# Recognition of a proline-rich surface on the phosphatase SixA by a nanobody

## The target and its site

The target is the phosphohistidine phosphatase SixA from Alteromonas, possibly a single domain of the full protein. Enzymes of this family remove phosphate from histidine residues on signalling proteins. The binder is a nanobody, a single antibody domain that reaches its target mainly through three loops, CDR1, CDR2 and CDR3.

Target sequence: MNGVGQSLTRIFILRHGEAEASLSNDKKRQLTKRGRNQVKQASVDMQPFMQNLHGFQLALVSPYVRTQQTFDLVAMQYGVEKRIDTNDVTPNSSARDAADLLLGYSLEQQPINNVLVVSHMPLVSFLTAELAHLELPPIFSTSAFAVIDIVAEAGSGELICLHHQHD

Starting binder sequence: QVQLVESGGGLVQAGGSLRLSCAASGFISKNTVIWWYRQAPGKEREWVAAIYTGSGETWYADSVKGRFTISRDNAKNTVYLQMNSLKPEDTAVYYCNVFVYRNYLVTKTYWGQGTQVTVSA

The predicted pose of the binder on its target:
């Protein structure tokens, strides 16, 4: 009677932890000690949303050093079956294109239950709005994450949580 | 209520510079992101630069990084977009936009009416 034949995918959109002050090569800026601690705590705070799974079936990770380091810290706590480093989730990437990529993966191979995206402002804000059908993009502090449930076949999405660490 | 008025657009030759201003009437809190968007004829509106008043963080689209600089003057309640090394591809109507946040969600948004920038070859 309901949408039993439709797959539900939970997407975790994570902004990288605090990074070093701006340098001439932005792509190589590394996480600070505070940034590393932020990401470790964010990984703990994700646990209630994992749906009794021990990790992610897919991770899309921006190739910048700070997002790679952020992913490495998350991967210390959670298993990741498939990791894709992609320019489609960099700061100036199209949110529509990134959303289409995620929806495409969700339809391509089943089951994909938990998906991780490790990215940057402003993309994390626009992507969250695109996937969850928000009129206006939320703001992400460093290490903040959004949890979004999508049904890729129906094109529906719902924001479950936007989590920020307390300072 | 916040009202936004853009100014500083015009006609300029390629390689030239312009400085756009977005003057806000009303209070701009530290929980605000100020955006510059642009829209060229026949194209979708795209963001160009942004500044978060809380942290001072700035972001730039790849097409303008290194050429454009967003800044603000709190005393004048004004945000600037310094546009250097202009190209014909920069021709567009430029819009100032403000997102006001509460608990990390947008509670209010404001748009200016736009200012035309035309870059001749």
């Amino acid at each position: 009677m309901n949408g039993v034949g439709q797959s539900l995918t939970r997407i975790f959109i994570l902004r990288h932890g605090e990074a070093e002050a701006s340098l001439s090569n932005d792509k190589k800026r590394q996480l600070t000690k505070r940034g590393r601690n932020q990401v470790k705590q964010a990984s703990v705070d994700m646990q209630p949303f994992m749906q009794n799974l021990h990790g992610f079936q897919l991770a899309l990770v921006s190739p910048y050093v700070r997002t790679q380091q952020t992913f490495d810290l998350v991967a210390m706590q959670y298993g990741v079956e498939k990791r894709i480093d992609t320019n489609d989730v960099t700061p100036n990437s199209s949110a529509r294109d990134a959303a289409d990529l995620l929806l495409g993966y969700s339809l391509e191979q089943q089951p994909i239950n938990n998906v991780l995206v490790v990215s940057h402002m402003p993309l994390v804000s626009f992507l969250t709005a695109e996937l969850a059908h928000l009129e206006l993009p939320p703001i992400f502090s460093t290490s903040a994450f959004a949890v979004i449930d999508i049904v890729a076949e129906a094109g529906s999405g719902e924001l479950i949580c936007l989590h920020h660490q307390h300072d | 209520q916040v009202q936004l008025v853009e100014s500083g657009g015009g006609l300029v030759q390629a390689g030239g510079s312009l400085r756009l201003s977005c003057a806000a009437s009303g209070f701009i809190s530290k929980n605000t992101v100020i955006w510059w968007y642009r829209q060229a004829p026949g194209k979708e509106r795209e963001w160009v630069a942004a500044i978060y008043t809380g942290s001072g963080e700035t972001w730039y689209a790849d097409s303008v990084k290194g050429r454009f600089t967003i800044s603000r003057d709190n005393a004048k309640n004004t945000v600037y977009l310094q546009m250097n090394s202009l190209k014909p591809e920069d021709t567009a109507v430029y819009y100032c936009n403000v997102f006001v946040y509460r608990n990390y969600l947008v509670t209010k948004t404001y748009w200016g009416q736009g200012t035309q920038v035309t870059v001749s070859a």

Both chains are numbered sequentially from their first residue, not by an antibody scheme.

The site on the target is largely nonpolar. One loop supplies Leu136, Pro137, Pro138 and Ile139, while Met121, Pro122 and Phe126 form a second greasy patch. Polar and charged groups sit among them, including Arg15, Asp26, Asn92 and His164. Every structure and every effect described here was computed by a structure prediction model, and none has been confirmed by experiment.

## Tyr104 and the tip of CDR1

The first candidate carried Tyr104Gly in CDR3. In the parent sequence, Tyr104 shared a backbone-to-backbone hydrogen bond with the target's Ile139, and its ring lay against Ile139 and His164. The binder with Tyr104Gly was predicted to bind the target less avidly than the parent sequence, which was therefore kept. Gly104 retained the backbone bond but lost the side-chain packing, and the binder's Val33 moved against Ile139. Glycine has no side chain, so the missing ring surface probably accounts for the loss.

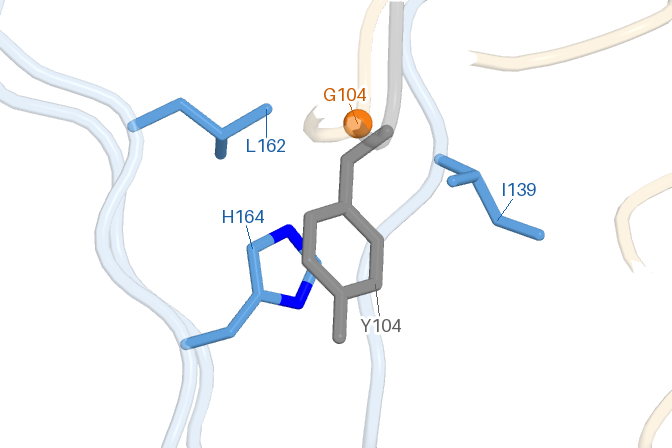
Close-up of Tyr104Gly, with the old side chain in gray, the new residue in orange and the target's Ile139, Leu162 and His164 in blue. The close-ups each come from a single predicted structure, whose polar contacts are dashed; the discussion ignores those that don't recur across predictions.

The next candidate combined Ile28Leu and Thr32Ala, both in CDR1. Neither original residue had a steady contact with the target. With the parent sequence as the baseline, the pair was predicted to raise affinity for the target, and both mutations were carried forward. Leu28 and Ala32 made no steady contact either. Elsewhere, the backbone of Asp62 gained a hydrogen bond to the target's Asn92, while the Tyr101 side chain lost one to the backbone of Pro137. These contacts do not explain the gain, nor can it be assigned to one of the two mutations.

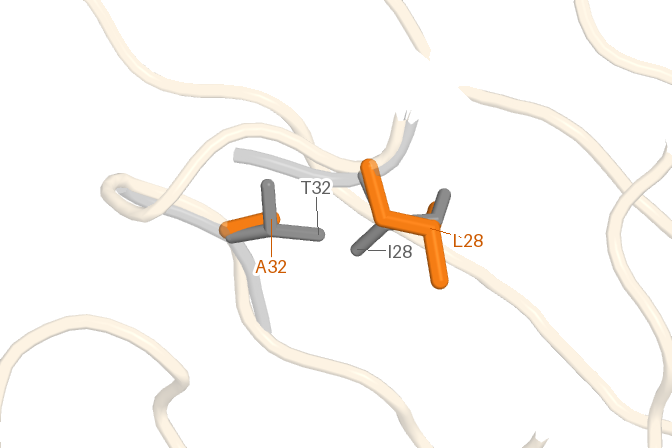
Close-up of Ile28Leu and Thr32Ala, where no target residue is close enough to be drawn.

Tyr104Gly was then tried again, now beside Leu28 and Ala32. Tyr104 still held Ile139 through its backbone and packed on Ile139 and His164. Carrying Tyr104Gly, the binder was now expected to bind the target far less readily, and the mutation was dropped. The backbone bond survived and the ring contacts again vanished. Val33 packed on Ile139 and Tyr101 regained its bond to the Pro137 backbone, but the Asp62 backbone bond to Asn92 was lost. Once more, the absent side chain is the likeliest cause.

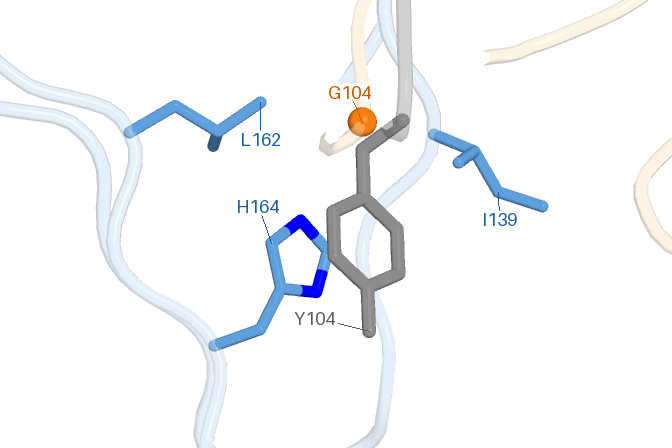
Close-up of Tyr104Gly in the parent sequence carrying Leu28 and Ala32, with the target's Ile139, Leu162 and His164.

## The Arg15 contact and the Leu136–Pro137 patch

Glu57, in CDR2, formed a salt bridge with the target's Arg15. The next candidate replaced it through Glu57Val. In the Glu57Val variant, recognition of the target was predicted to be much poorer, and Glu57 was retained. The model could no longer place the variant on the target with confidence, so no new contacts can be read. Valine carries no charge, and an unanswered Arg15 is a plausible reason.

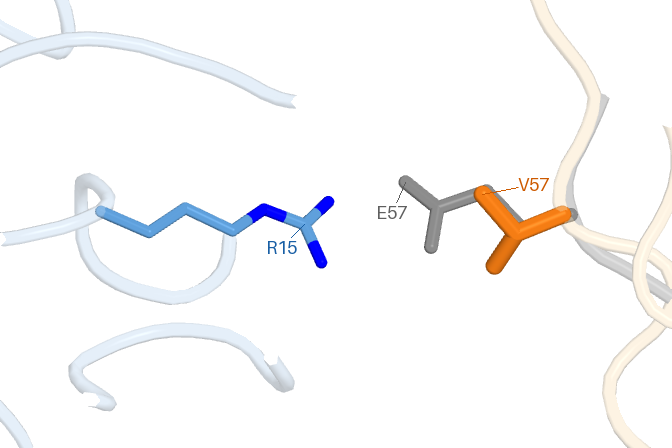
Close-up of Glu57Val, laid onto the earlier design's pose, with the target's Arg15.

Attention passed to CDR3, where Phe99 packed on the target's Leu136 and Pro137. The mutation was Phe99Leu. The binder with Phe99Leu was predicted to bind the target more avidly than the parent sequence, and Leu99 was carried forward. The new side chain rested on Pro137 alone, while Tyr101 regained its side-chain hydrogen bond to the backbone of Pro137. A smaller nonpolar group may suit this patch better than a bulky ring.

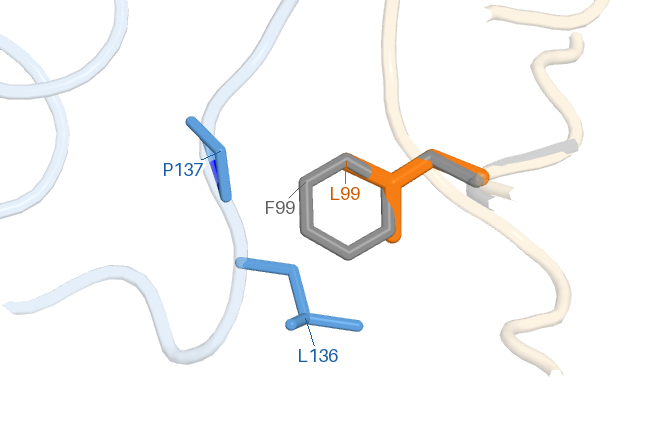
Close-up of Phe99Leu, with the target's Leu136 and Pro137.

## Where CDR1 and CDR2 meet the target

Two residues that both packed on the target's Ile139 were changed together: Val33Gly in CDR1 and Tyr52Leu in CDR2. With the parent sequence as the baseline, the pair was predicted to lower affinity for the target sharply, and neither mutation was kept. The binder shifted on the surface. Gly33 made only marginal contact with Ile139, whereas Leu52 packed on Ile139 and Ser141. Trp35 exchanged Pro122 for Met121 and Ser125 and formed a side-chain bond to the Pro137 backbone; Trp47 and Asp62 stopped packing on Asn92. Losing nonpolar bulk at 33 and an aromatic ring at 52 may both have mattered, but the pair cannot be separated.

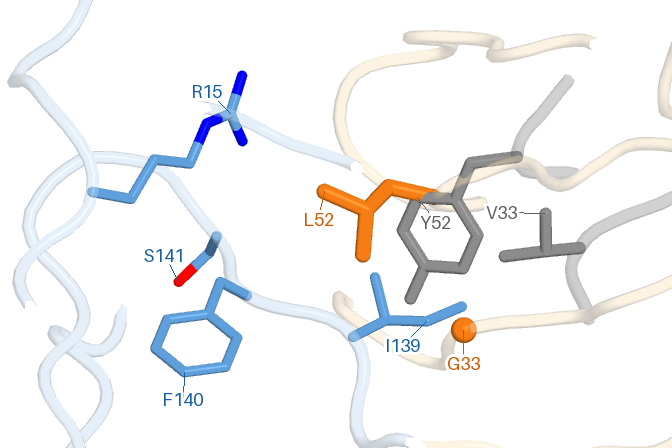
Close-up of Val33Gly and Tyr52Leu, with the target's Arg15, Ile139, Phe140 and Ser141.

Another CDR2 pair followed, Glu57Asp and Trp59Tyr. Glu57 bridged to Arg15, and Trp59 packed on the target's Met121 and Pro122. Carrying both mutations, the binder was now expected to bind the target far less readily, and the parent sequence stood. No reliable placement emerged. Aspartate keeps the negative charge but is shorter, and tyrosine is smaller than tryptophan; either change might have weakened the fit.

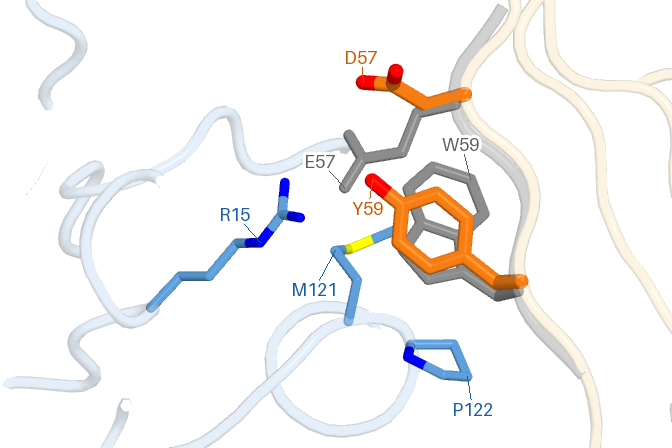
Close-up of Glu57Asp and Trp59Tyr, laid onto the earlier design's pose, with the target's Arg15, Met121 and Pro122.

The next candidate joined Val33Thr in CDR1 to Val100Glu in CDR3. Val33 packed on the target's Ile139; Val100 had no steady contact. In the Val33Thr and Val100Glu variant, recognition of the target was predicted to be better, and both mutations entered the parent sequence. Yet Thr33 only grazed Ile139, Glu100 made no steady contact, and Tyr101 lost its hydrogen bond to the Pro137 backbone. The contacts leave the improvement unexplained, and the credit stays with the pair.

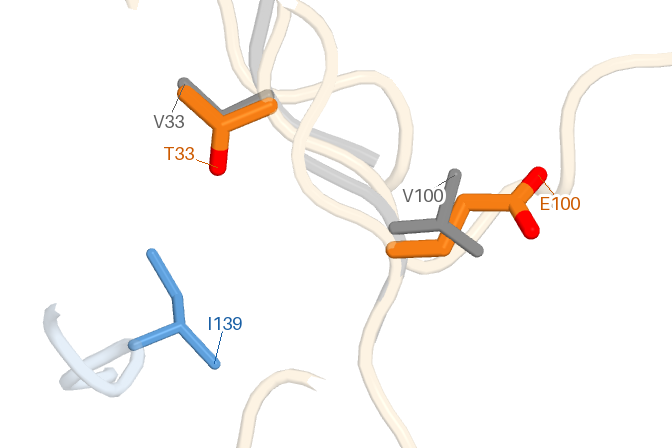
Close-up of Val33Thr and Val100Glu, with the target's Ile139.

## The CDR3 ridge and its neighbours

Tyr104Phe and Leu105Phe were introduced together. Tyr104 kept its backbone bond to Ile139 and its packing on Ile139 and His164, while Leu105 touched the target's Pro138, Leu159 and Leu162 only lightly. The binder with Tyr104Phe and Leu105Phe was predicted to bind the target about as avidly as the parent sequence, which was left unchanged. Phe104 reproduced the contacts of Tyr104, and Phe105 packed more firmly on all three of its neighbours, but Leu99 came away from Leu136. That loss may have offset the added aromatic packing.

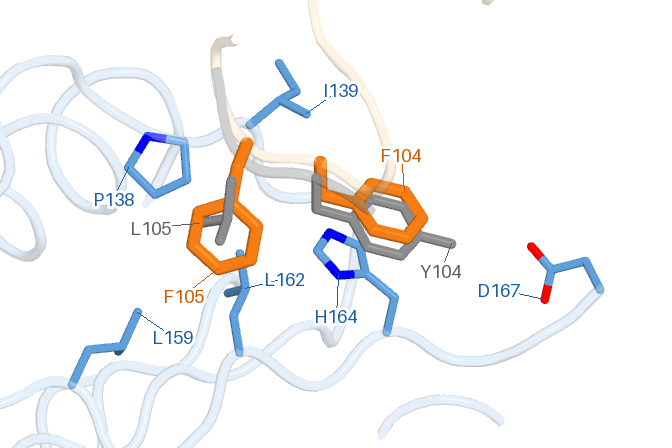
Close-up of Tyr104Phe and Leu105Phe, with the target's Pro138, Ile139, Leu159, Leu162, His164 and Asp167.

Tyr101, which packed on the target's Pro138 and Ile139, was next replaced through Tyr101Thr. With the parent sequence as the baseline, Tyr101Thr was predicted to lower affinity for the target severely, and it was rejected. The model gave no dependable arrangement of the complex. Threonine is small and lacks a ring, so it probably cannot cover the same nonpolar surface.

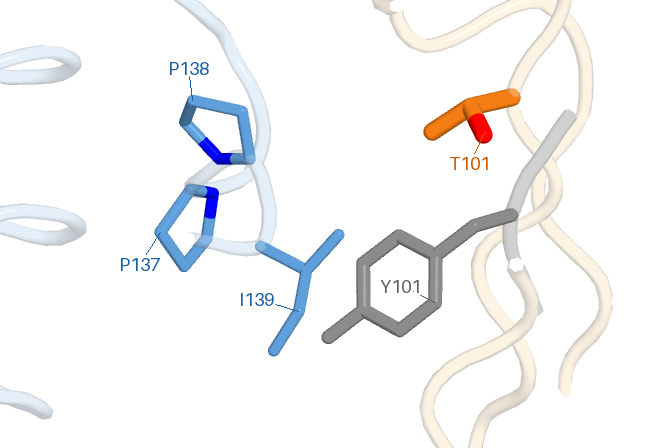
Close-up of Tyr101Thr, with the target's Pro137, Pro138 and Ile139.

A further CDR3 candidate paired Leu99Tyr with Val106Asp. Leu99 packed on Leu136 and Pro137, and Val106 on Leu136. Carrying the two mutations, the binder was now expected to bind the target far less readily, and both were discarded. Its placement was too uncertain to interpret. A charged aspartate facing nonpolar Leu136 is a likely liability, though the larger Tyr99 may have contributed.

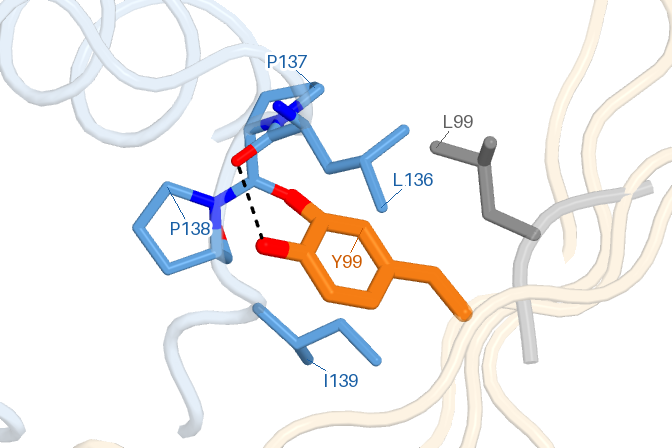
Close-up of Leu99Tyr, with the target's Leu136, Pro137, Pro138 and Ile139.

Trp59Phe and Tyr104Asp came next. Trp59 packed on Met121 and Pro122, and Tyr104 held Ile139 and His164 as before. In the Trp59Phe and Tyr104Asp variant, recognition of the target was predicted to be much poorer, so neither was adopted. No trustworthy pose remained. Aspartate replaces a ring with a small charged group, a probable handicap beside Ile139, but the share due to Trp59Phe is unknown.

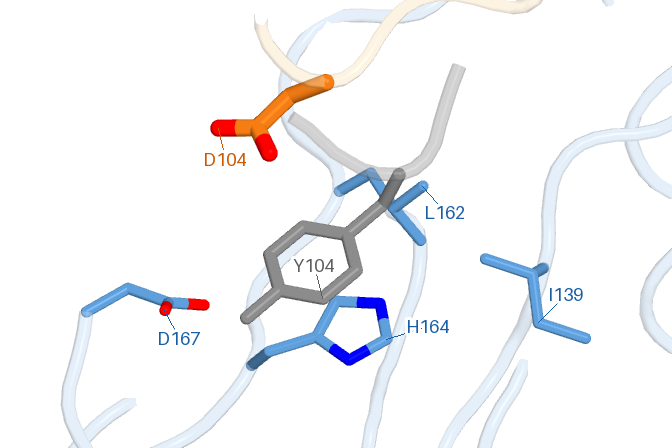
Close-up of Tyr104Asp, laid onto the earlier design's pose, with the target's Ile139, Leu162, His164 and Asp167.

Thr33Arg was then combined with Tyr104Gln. Thr33 made slight contact with Ile139, and Tyr104 supplied its usual backbone bond and ring packing. The binder with Thr33Arg and Tyr104Gln was predicted to bind the target much less avidly than the parent sequence, which was retained. The model again failed to settle on a placement. Glutamine offers no aromatic surface, and arginine brings bulk and charge near a nonpolar residue; either could be responsible.

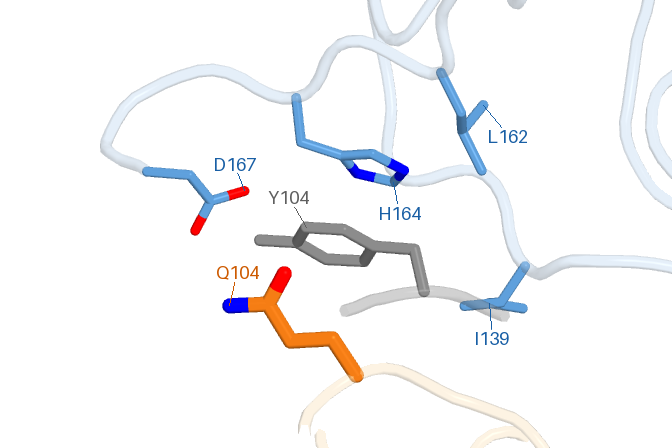
Close-up of Tyr104Gln, laid onto the earlier design's pose, with the target's Ile139, Leu162, His164 and Asp167.

## Around Ile139 and Leu136

Tyr52Ala tested the CDR2 tyrosine by itself. Tyr52 packed on the target's Ile139. With the parent sequence as the baseline, Tyr52Ala was predicted to lower affinity for the target, and Tyr52 stayed. Ala52 had no steady contact with the target. Its small side chain probably leaves part of Ile139 uncovered.

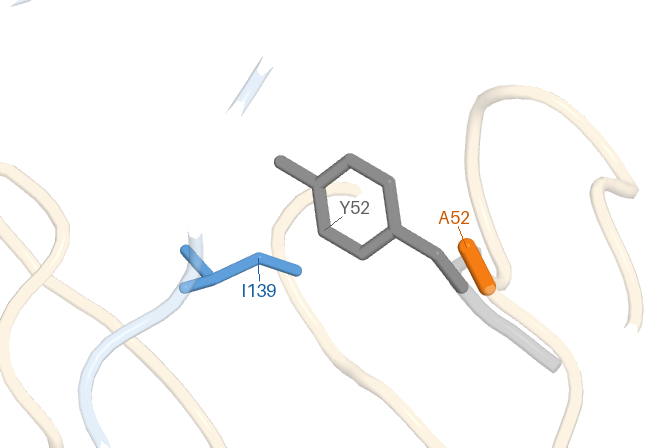
Close-up of Tyr52Ala, with the target's Ile139.

Tyr104Phe returned, this time with Thr109Ile. Tyr104 made its established contacts with Ile139 and His164, and Thr109 packed on Leu136. Carrying Tyr104Phe and Thr109Ile, the binder was now expected to bind the target less readily, and the parent sequence was kept. Phe104 and Ile109 preserved the contacts of the residues they replaced, but Trp47 lost its packing on Asn92 and Leu99 its packing on Leu136. Those distant losses may contribute; the mutated positions themselves show no clear cause.

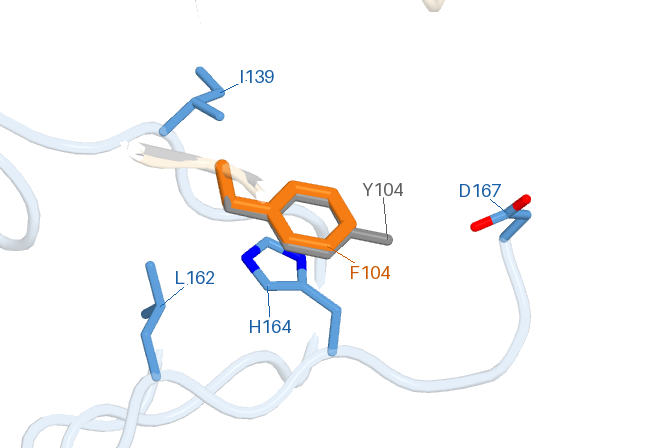
Close-up of Tyr104Phe, with the target's Ile139, Leu162, His164 and Asp167.

Tyr101, still packed on Pro138 and Ile139, was changed through Tyr101Ser. In the Tyr101Ser variant, recognition of the target was predicted to be much poorer, and the mutation was refused. The complex could not be modelled with confidence. Serine, like threonine, is small and has no ring to cover these nonpolar residues.

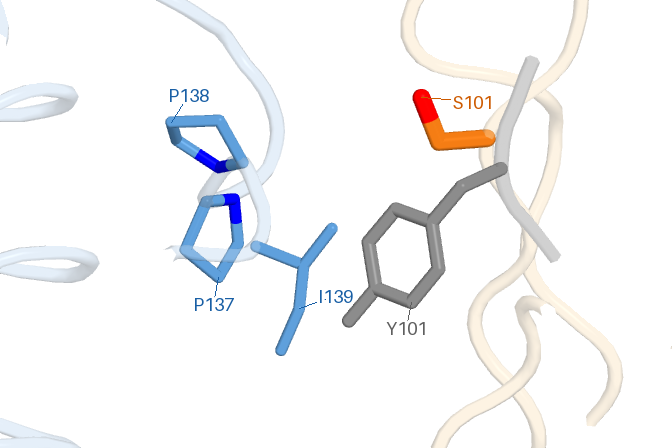
Close-up of Tyr101Ser, laid onto the earlier design's pose, with the target's Pro137, Pro138 and Ile139.

Leu99Ile and Tyr104Gly formed another CDR3 pair. Leu99 packed on Leu136 and Pro137, and Tyr104 on Ile139 and His164 beside its backbone bond. The binder with Leu99Ile and Tyr104Gly was predicted to bind the target less avidly than the parent sequence, and neither mutation was accepted. Ile99 kept both contacts, and Gly104 kept only the backbone bond. Leu105 gained packing on Leu162, while the Asp62 backbone bond to Asn92 disappeared. The missing ring at 104 is the likelier cause, though the pair was not separated.

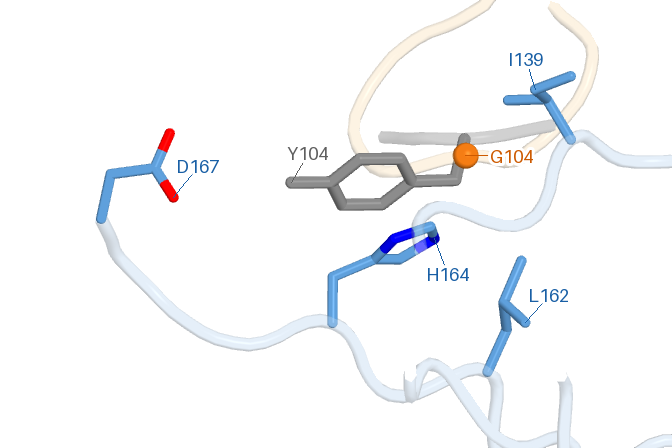
Close-up of Tyr104Gly from the pair with Leu99Ile, with the target's Ile139, Leu162, His164 and Asp167.

## The assembled interface

The best design was thus the starting sequence with Ile28Leu, Thr32Ala, Val33Thr, Phe99Leu and Val100Glu, and it was predicted to bind far better than the start.

Final binder sequence: QVQLVESGGGLVQAGGSLRLSCAASGFLSKNATIWWYRQAPGKEREWVAAIYTGSGETWYADSVKGRFTISRDNAKNTVYLQMNSLKPEDTAVYYCNVLEYRNYLVTKTYWGQGTQVTVSA

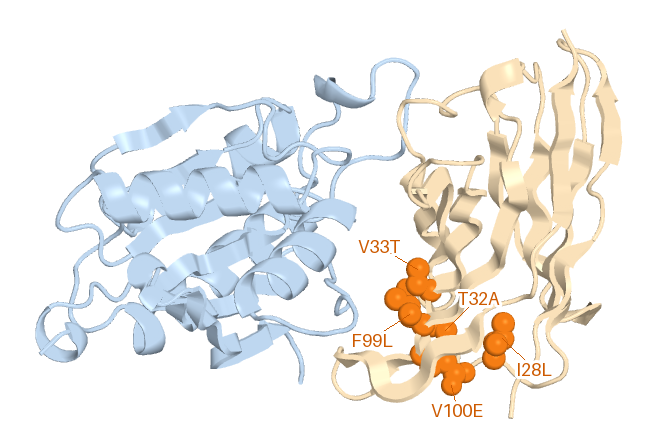
The whole final complex, with the target in pale blue, the binder in pale orange and the side chains that differ from the start shown as orange spheres.

## What this site asks of a binder

The predictions favor aromatic side chains over the Pro138–Ile139 surface. Tyr101 had the clearest case, since serine and threonine each failed alone. Tyr104 needed more than its backbone bond: glycine kept that bond and still lost ground every time. Phenylalanine at 104 was roughly neutral in one pair and unfavorable in another, so the value of the tyrosine hydroxyl remains open. Tyr52 also earned its place, as alanine alone was unfavorable.

Arg15 calls for a negative charge. Valine at 57 was strongly unfavorable, and glutamate is the safer choice over aspartate, although aspartate was tried only alongside Trp59Tyr. Against Leu136 and Pro137, a compact nonpolar residue such as Leu99 was preferred to phenylalanine, and a charge at 106 is best avoided, with the caution that Val106Asp was never tested alone.

Trp35, Trp47 and Trp59 cover the patch around Pro122 in the final model, where Asp62 also holds Asn92 and Lys65 pairs with Asp26. Trp59 was altered only within pairs, and the others not at all, so keeping them is prudent rather than proven. Finally, the gains from the CDR1 changes and Val100Glu came without contacts to explain them, a reminder that predicted improvement need not arise where the binder touches its target.